# Substitutions in a minibinder against an archaeal Holliday junction resolvase

The target is a Holliday junction resolvase from Archaea.

Target sequence: MFGNYSKGSRAERELINYFSEKGFSVIRAAGSGGNSLSPDMLAFRNTRQYAFECKAHDRGSLQIEKEQFLGLKKWEENTGITTFIAWRVSREGWFFLFPSYFKENECSFSISLGDAKKLGKRKEELL

Starting minibinder sequence: MTEAERRGMEARIEALWQEFIRRIQSLHAQNLSGEITKAQFRQMGAEALAKTTEAIRRELAKQ

A model of the two together, with the target as the first chain:
């Protein structure tokens, strides 16, 4: 099923639907460019406000290019909106990860699935 | 570009995000009061975000 501007991941639509059904008002960023100036989605419910950068990656670790990662941290600094990297792993579900959990490498920031399981929040914890 | 030009650009970008946040907070309040629906909030919010990111792209392109 296609939307007019749905160029993004199926995983992203899954989260949009989940938080919408749980009473959040959700905004999806228009256009999925290589130059991300904002997170993929924003979710608002009463006093709760979140930003999510969505990644679907079925590997033992998640890596984010340094420029993209630092841009996300700058976004959080500029807006004050609590920002998660939301990592979907097949058969494991979603892990919501603060940027501070990531390890800096030469060209990327990364986190292992083991650490994601240990430190990450599950989607129900954000309701 | 010069250090002063970079600091100026960063300040303008921050101001654009702050304007966006104020607009979203206003729209959210309108949704909570029933003045607009959740669907209207979603659409108007996405439009505000797109306008803000476009303004930021114009700032970056001046380099």
């Amino acid at each position: 099923m296609f939307g007019n501007y749905s160029k993004g991941s199926r995983a992203e639509r899954e989260l949009i639907n989940y938080f919408s059904e749980k009473g959040f008002s959700v905004i999806r960023a228009a256009g999925s460019g290589g130059n991300s100036l904002s997170p993929d989605m924003l979710a608002f419910r009463n006093t709760r406000q979140y930003a999510f950068e969505c990644k679907a990656h079925d590997r033992g670790s998640l890596q984010i290019e340094k420029e993209q990662f630092l841009g996300l941290k700058k976004w959080e600094e500029n807006t004050g909106i609590t920002t998660f990297i939301a990592w979907r792993v097949s058969r494991e579900g979603w892990f919501f990860l603060f940027p501070s959990y990531f390890k800096e490498n030469e060209c990327s920031f990364s986190i292992s699935l083991g650490d994601a399981k240990k430190l990450g929040k599950r989607k129900e914890e954000l309701l | 570009m010069t250090e002063a030009e970079r600091r100026g650009m960063e300040a303008r970008i921050e101001a654009l995000w702050q304007e966006f946040i104020r607009r979203i907070q206003s729209l959210h309040a309108q949704n909570l009061s029933g003045e607009i629906t959740k669907a209207q909030f979603r659409q108007m919010g996405a439009e505000a975000l797109a306008k803000t990111t476009e303004a930021i792209r114009r700032e970056l392109a001046k380099q």

All structures and binding effects described here are computed, and it would take experiments to confirm them.

## Mutant 1: Phe20Leu/Arg57Val

Introducing Phe20Leu/Arg57Val into the starting binder leaves predicted binding about the same. On helix 1, Phe20 rests against target Leu42, whereas the smaller leucine finds no lasting partner. On helix 2, Arg57 only grazes target Asn35 and Leu37, and valine is just as peripheral beside Gly34 and Leu37. The lost Leu42 contact seems affordable, at least in this pairing. The starting design remains the current lead.

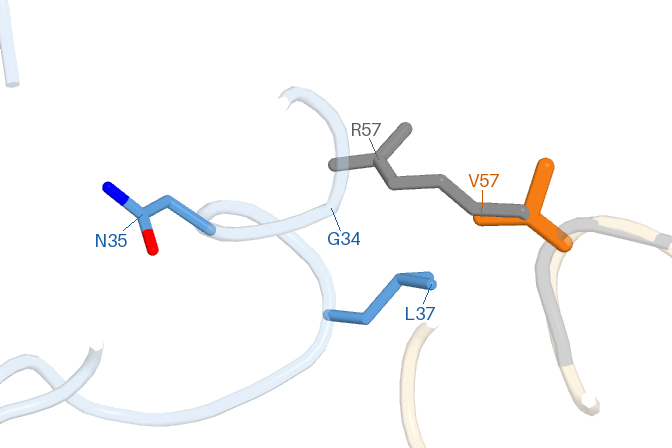
Arg57Val, with the old side chain in gray, the new one in orange, and target Gly34, Asn35 and Leu37 in blue. The close-ups each come from a single predicted structure, whose polar contacts are dashed; the text follows the consensus of the predictions, so the two can differ.

## Mutant 2: Arg57Tyr

Arg57Tyr is computed to be roughly neutral. The tyrosine lies against target Leu37, which the arginine only skims. An aromatic ring is a reasonable partner for leucine, but a closer contact need not bring a net benefit, and the substitution is not kept.

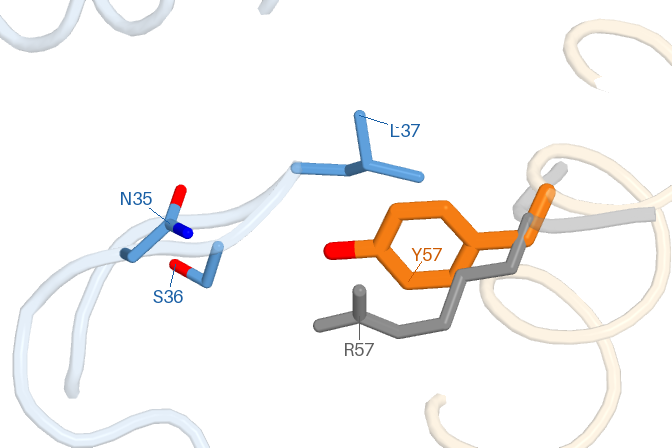
Arg57Tyr beside target Asn35, Ser36 and Leu37.

## Mutant 3: Gly45Ala/Arg57His

The helix 2 pair Gly45Ala/Arg57His gives a large predicted loss. The binder can no longer be placed reliably on the target, so its new contacts are unknown. In the current lead, Gly45 sits just within reach of target Ile27, and there may be no room for even a methyl group. The tolerance of position 57 for valine and tyrosine also casts suspicion on the alanine, although neither substitution is tested alone. Both are dropped.

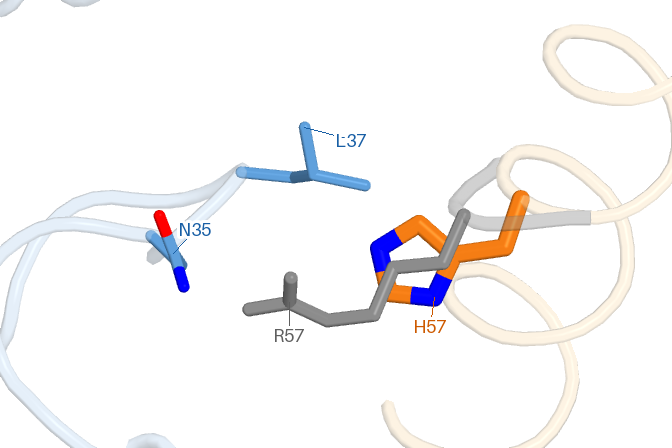
Arg57His with target Asn35 and Leu37.

## Mutant 4: Leu49Lys

Leu49Lys is predicted to impair binding. Leu49, on helix 2, makes a nonpolar contact with target Ala29, and with lysine there the binding arrangement becomes uncertain. One plausible reason is that a charged amino group would have to shed water against a surface that offers little in return. Leucine stays.

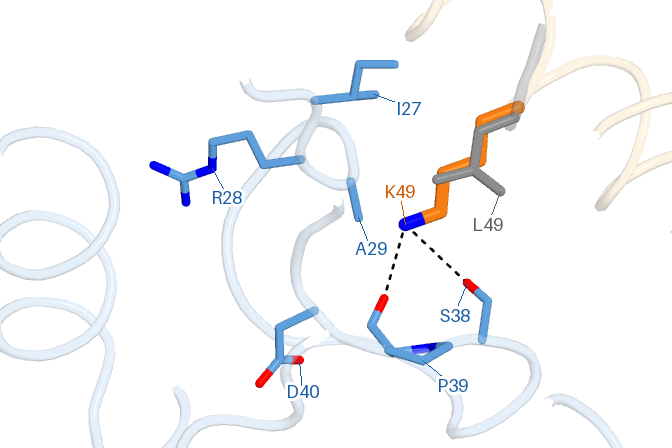
Leu49Lys among target Ile27, Arg28, Ala29, Ser38, Pro39 and Asp40.

## Mutant 5: Phe41Leu

With Phe41Leu, the modelled interaction is about as strong as before. Phe41, on helix 2, covers Ser25, Ile27 and Phe44 on the target's strands. Leucine keeps Ser25 and Ile27 but loses Phe44, while binder His28 gains contact with target Ser25. A smaller hydrophobic side chain appears adequate here but offers no advantage, so the current lead stands.

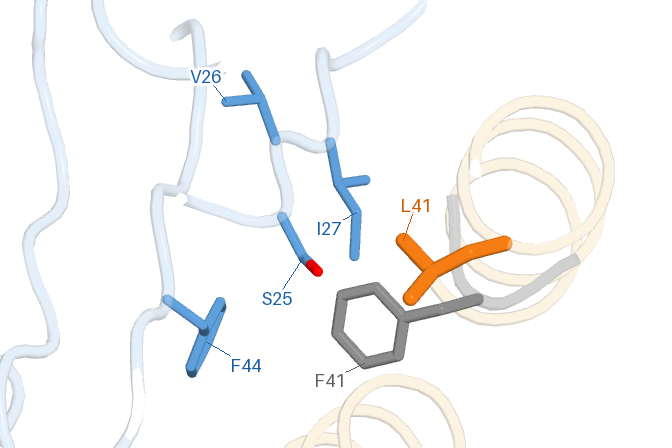
Phe41Leu facing target Ser25, Val26, Ile27 and Phe44.

## Mutant 6: Glu14Arg/Leu49Gly

Glu14Arg/Leu49Gly is far inferior by the score, and it yields no trustworthy model of the complex. In the current lead, Glu14 on helix 1 only brushes target Asn78, while Leu49 meets target Ala29. Glycine removes that nonpolar side chain and tends to destabilize helices. This would fit the result for Leu49Lys, but the arginine's share cannot be separated out. Neither substitution is retained.

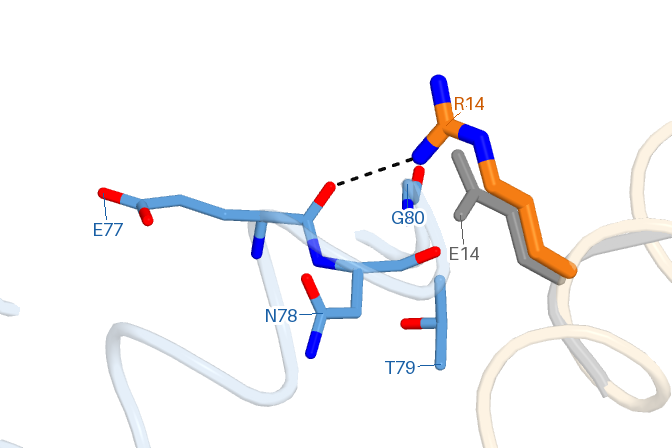
Glu14Arg near target Glu77, Asn78, Thr79 and Gly80, with the old binder superimposed on the new pose.

## Mutant 7: Gln18His

Gln18His produces no clear predicted gain or loss. Gln18, on helix 1, forms a hydrogen bond to the backbone of target Asn78, and histidine does the same, so one polar side chain seems to stand in for the other. Binder His28 also picks up contact with target Arg45, without evident benefit. The current lead keeps its glutamine.

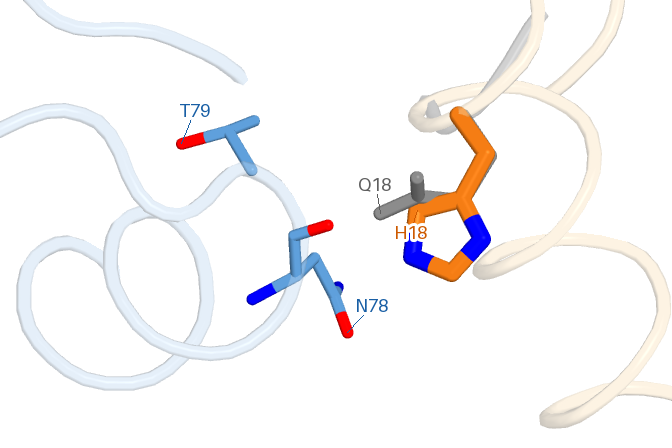
Gln18His next to target Asn78 and Thr79.

## Mutant 8: Glu14Lys

Glu14Lys is computed to be favorable. Where glutamate hardly reaches Asn78 on the target helix, lysine settles against it. Its longer run of methylene groups may supply the extra contact surface. The charge reversal could also matter, although no salt bridge appears. This mutant becomes the current lead.

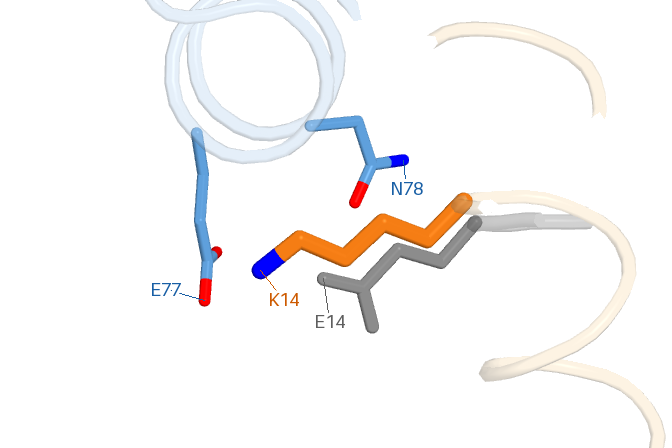
Glu14Lys alongside target Glu77 and Asn78.

## Mutant 9: Phe41Tyr/Arg42Phe

With Phe41Tyr/Arg42Phe on helix 2, the modelled interaction gets much weaker. Tyr41 keeps target Ser25 and Ile27 but loses Phe44. Arg42 has only a glancing contact with target Val26, and phenylalanine does little more beside Val26 and Arg28. Farther away, binder Trp17 loses target Asn78 and binder Arg57 loses target Leu37. These distant changes suggest that the added hydroxyl, the new ring or both shift the binder's seating. The pair is discarded.

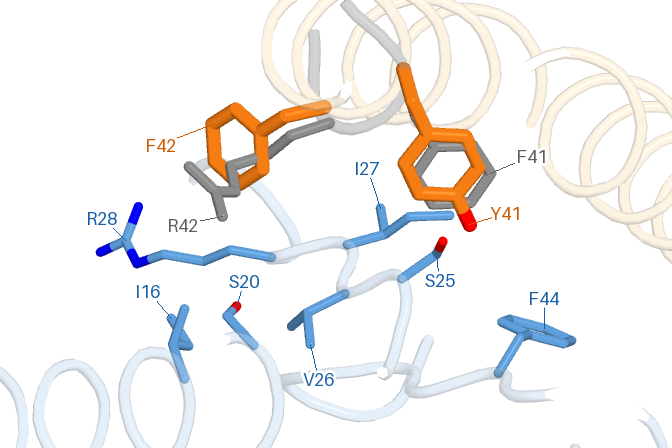
Phe41Tyr/Arg42Phe with target residues including Ser25, Val26, Ile27, Arg28 and Phe44.

## Mutant 10: Ile24Ala

Ile24Ala is superior to the current lead by the score. Ile24, on helix 1, contacts target Ile27 and Phe44, and alanine retains only Phe44, so the contacts do not explain the gain. Alanine's strong helix preference or relief of crowding might contribute. Ala24 is carried forward with Lys14.

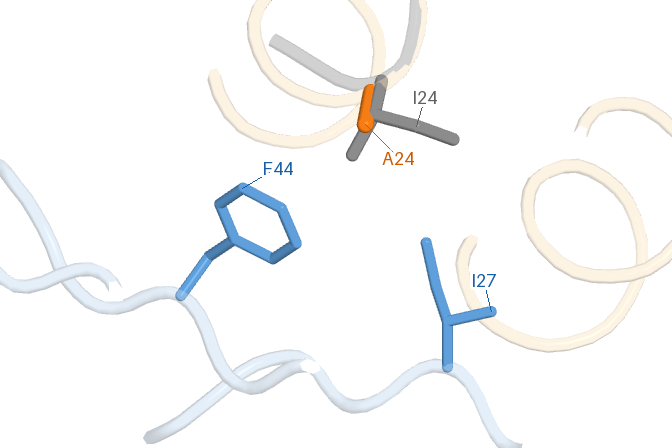
Ile24Ala opposite target Ile27 and Phe44.

## Mutant 11: Ile21Arg/Phe41Gly

Ile21Arg/Phe41Gly is computed to be strongly unfavorable, and the binder's position on the target is left in doubt. In the current lead, Ile21 on helix 1 fits against target Thr79 and Ile81, while Phe41 spans target Ser25, Val26, Ile27 and Phe44. Putting a charge at one site and removing the ring at the other probably undermines hydrophobic packing on both helices, in unknown proportions. The current lead is unchanged.

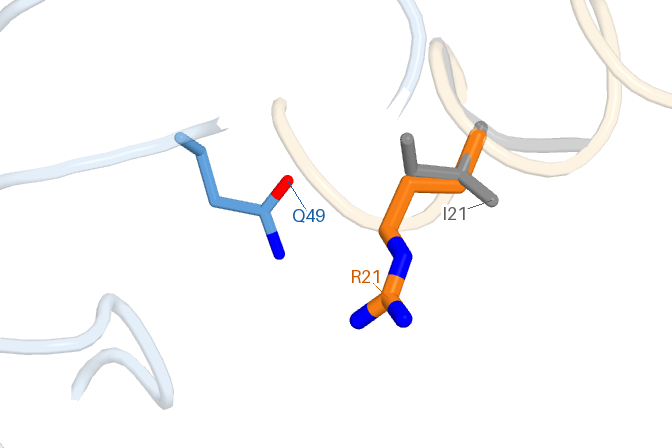
Ile21Arg near target Gln49, with the old binder overlaid on the new pose.

## Mutant 12: Ile13Leu/Trp17Tyr

The helix 1 pair Ile13Leu/Trp17Tyr is predicted to impair binding severely. Ile13 is at the fringe of target Asn78, and leucine makes no consistent contact. Trp17 reaches from target Trp75, Asn78 and Thr79 on a helix to Leu37 and Ser38 on a loop, but tyrosine holds only the helix side.

Elsewhere, binder Gln18 gains a hydrogen bond to the target Asn78 backbone, and binder Phe20 and Leu49 meet target Trp75 and Ser38, respectively. These additions evidently fail to compensate. Losing tryptophan's reach is a likely cause, though this pair cannot establish it. Neither substitution is kept.

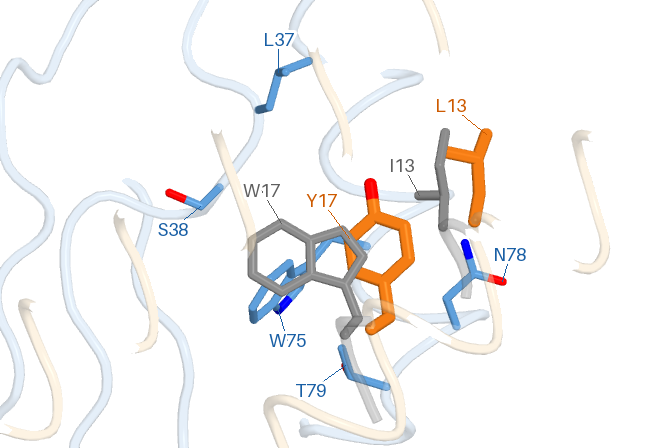
Ile13Leu/Trp17Tyr with target Leu37, Ser38, Trp75, Asn78 and Thr79.

## Mutant 13: Trp17Phe

Trp17Phe alone brings a large predicted loss. Like tyrosine, phenylalanine keeps target Trp75, Asn78 and Thr79 while giving up Leu37 and Ser38, and binder Leu49 again gains target Ser38. With position 17 now isolated, the inference is firmer: tryptophan's fused rings seem to bridge a gap too wide for a single ring. Trp17 stays.

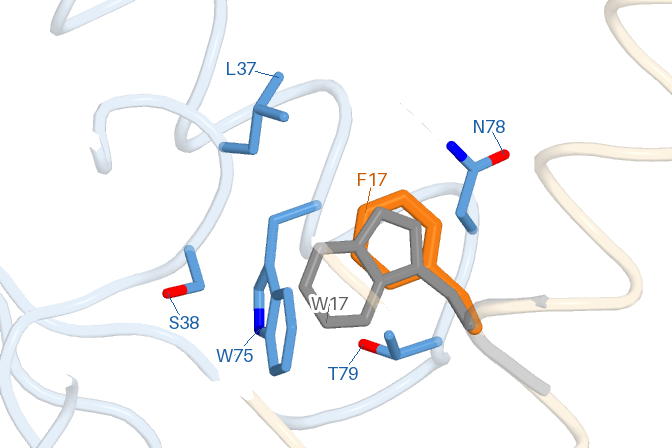
Trp17Phe amid target Leu37, Ser38, Trp75, Asn78 and Thr79.

## Mutant 14: Arg42Glu

Arg42Glu is predicted to improve binding. Arginine makes only faint contact with target Ser20 and Val26. Glutamate lies against target Ser25 and Val26 and forms a hydrogen bond to the Val26 backbone, as a carboxylate can with a free amide NH on a strand. One helical turn away, binder Lys38 gains hydrogen bonds to target Ser20 and the Phe24 backbone, plus contact with Ser25.

This polar network appears to outweigh the contacts lost between binder Ala24 and target Phe44 and between binder Phe41 and target Val26. Glu42 joins the current lead.

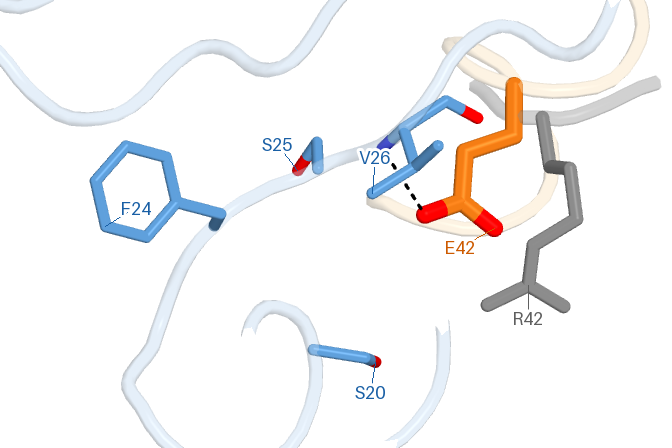
Arg42Glu beside target Ser20, Phe24, Ser25 and Val26.

## Mutant 15: Lys38Thr/Leu49Tyr

Lys38Thr/Leu49Tyr, on helix 2, is inferior by the score. The short threonine forfeits lysine's hydrogen bonds to target Ser20 and Phe24 and scarcely reaches Ser25. Tyr49 keeps leucine's contacts with target Ile27 and Ala29, adds Arg28, Ser38 and Leu42, and forms hydrogen bonds to Ser38 and the Pro39 backbone.

Binder Phe20, Ile21 and Ala24 also gain contacts, but Trp17 loses target Leu37 and Asn78, and binder Glu42 loses target Ser25. The cost may lie in the broken polar network, in a bulky tyrosine disturbing Trp17, or in both. The pair is set aside.

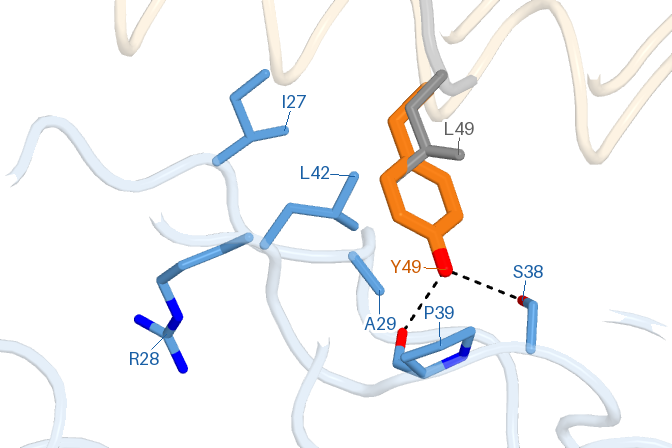
Leu49Tyr among target Ile27, Arg28, Ala29, Ser38, Pro39 and Leu42.

## Mutant 16: His28Tyr/Asn31Gln

With His28Tyr/Asn31Gln on helix 1, the modelled interaction gets stronger. Tyrosine preserves histidine's contacts with target Phe44 and Arg45 and its hydrogen bond to the Asn46 backbone, and extends its packing to Ser25 and Asn46. Asn31 is only marginally in touch with target Ser25 in the current lead, whereas the longer glutamine forms a hydrogen bond to it. Extra reach may help at either position, and the two substitutions are carried forward together.

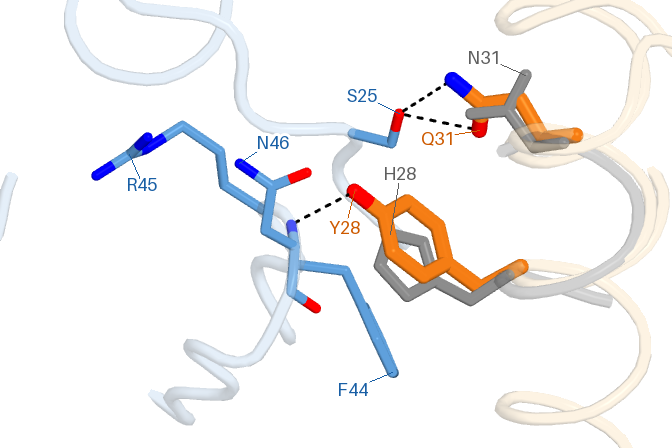
His28Tyr/Asn31Gln facing target Ser25, Phe44, Arg45 and Asn46.

## Mutant 17: Gln31Thr/Glu42Arg

Gln31Thr/Glu42Arg is computed to be unfavorable. Threonine loses the hydrogen bond to target Ser25. Arginine gives up glutamate's hold on target Ser25 and Val26 and places its positive charge near target Arg28. Binder Lys38 also loses its hydrogen bonds to target Ser20 and Phe24, although binder Phe41 regains target Val26. Charge repulsion and a dismantled network would agree with the earlier Arg42Glu result, but threonine may contribute too. Gln31 and Glu42 remain.

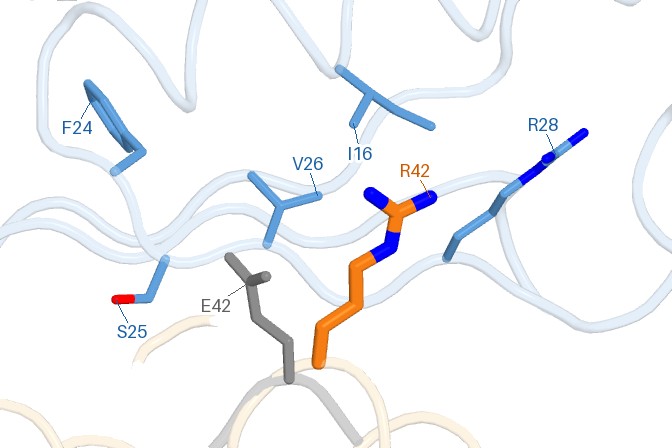
Glu42Arg with target Ile16, Phe24, Ser25, Val26 and Arg28.

## Mutant 18: Trp17Ile

For Trp17Ile, the predicted loss is large, and no dependable binding geometry emerges. The compact, branched isoleucine presumably cannot span the distance from target Leu37 and Ser38 to Trp75, Asn78 and Thr79. It also lacks the flat aromatic face that phenylalanine and tyrosine still offer. The current lead keeps tryptophan.

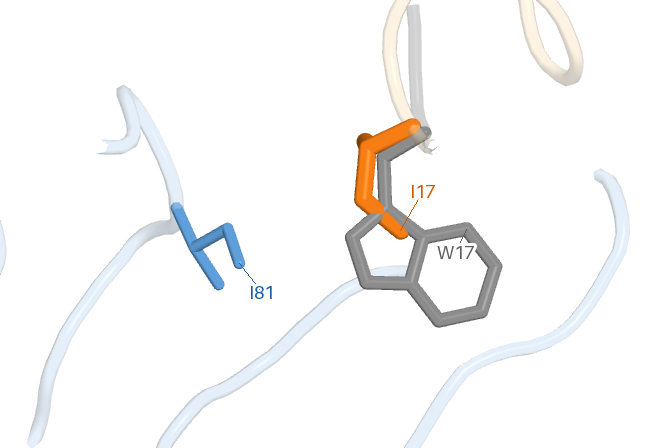
Trp17Ile near target Ile81, with the old binder superimposed on the new pose.

## What the predictions favor at this target

The best design overall is mutant 16, which carries Glu14Lys/Ile24Ala/His28Tyr/Asn31Gln/Arg42Glu. It is far superior to the starting design by the score, and its interface is modelled with confidence.

Final sequence: MTEAERRGMEARIKALWQEFIRRAQSLYAQQLSGEITKAQFEQMGAEALAKTTEAIRRELAKQ

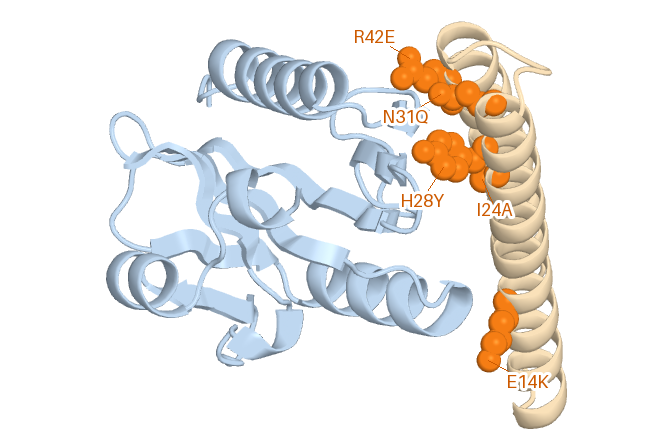
The whole final complex, with the target in pale blue, the binder in pale orange and side chains that differ from the start as orange spheres.

The predictions favor a hydrophobic center anchored by tryptophan at binder position 17, linking the target's Leu37 and Ser38 loop to the helix bearing Trp75, Asn78 and Thr79. Nonpolar side chains support it: binder Ile21 against target Thr79 and Ile81, binder Leu49 against target Ile27 and Ala29, and phenylalanine or leucine at binder position 41 over the target's strands. At binder position 24, the small alanine is preferred to isoleucine.

Around that center, they favor polar groups that can reach the target's backbone and serines. Binder Glu42 bonds to target Val26, and binder Lys38 to target Ser20 and Phe24. Binder Tyr28 and Gln31, favored as a pair, engage target Asn46 and Ser25, while binder Lys14 adds contact with target Asn78. Histidine at binder position 18 and tyrosine at 57 make little predicted difference.

The predictions argue most directly against a smaller side chain at binder position 17, lysine at 49 and arginine at 42, near target Arg28. Alanine at binder position 45, arginine at 21, threonine at 38, and glycine or tyrosine at 41 or 49 also warrant caution, although the evidence for each comes only from double mutants.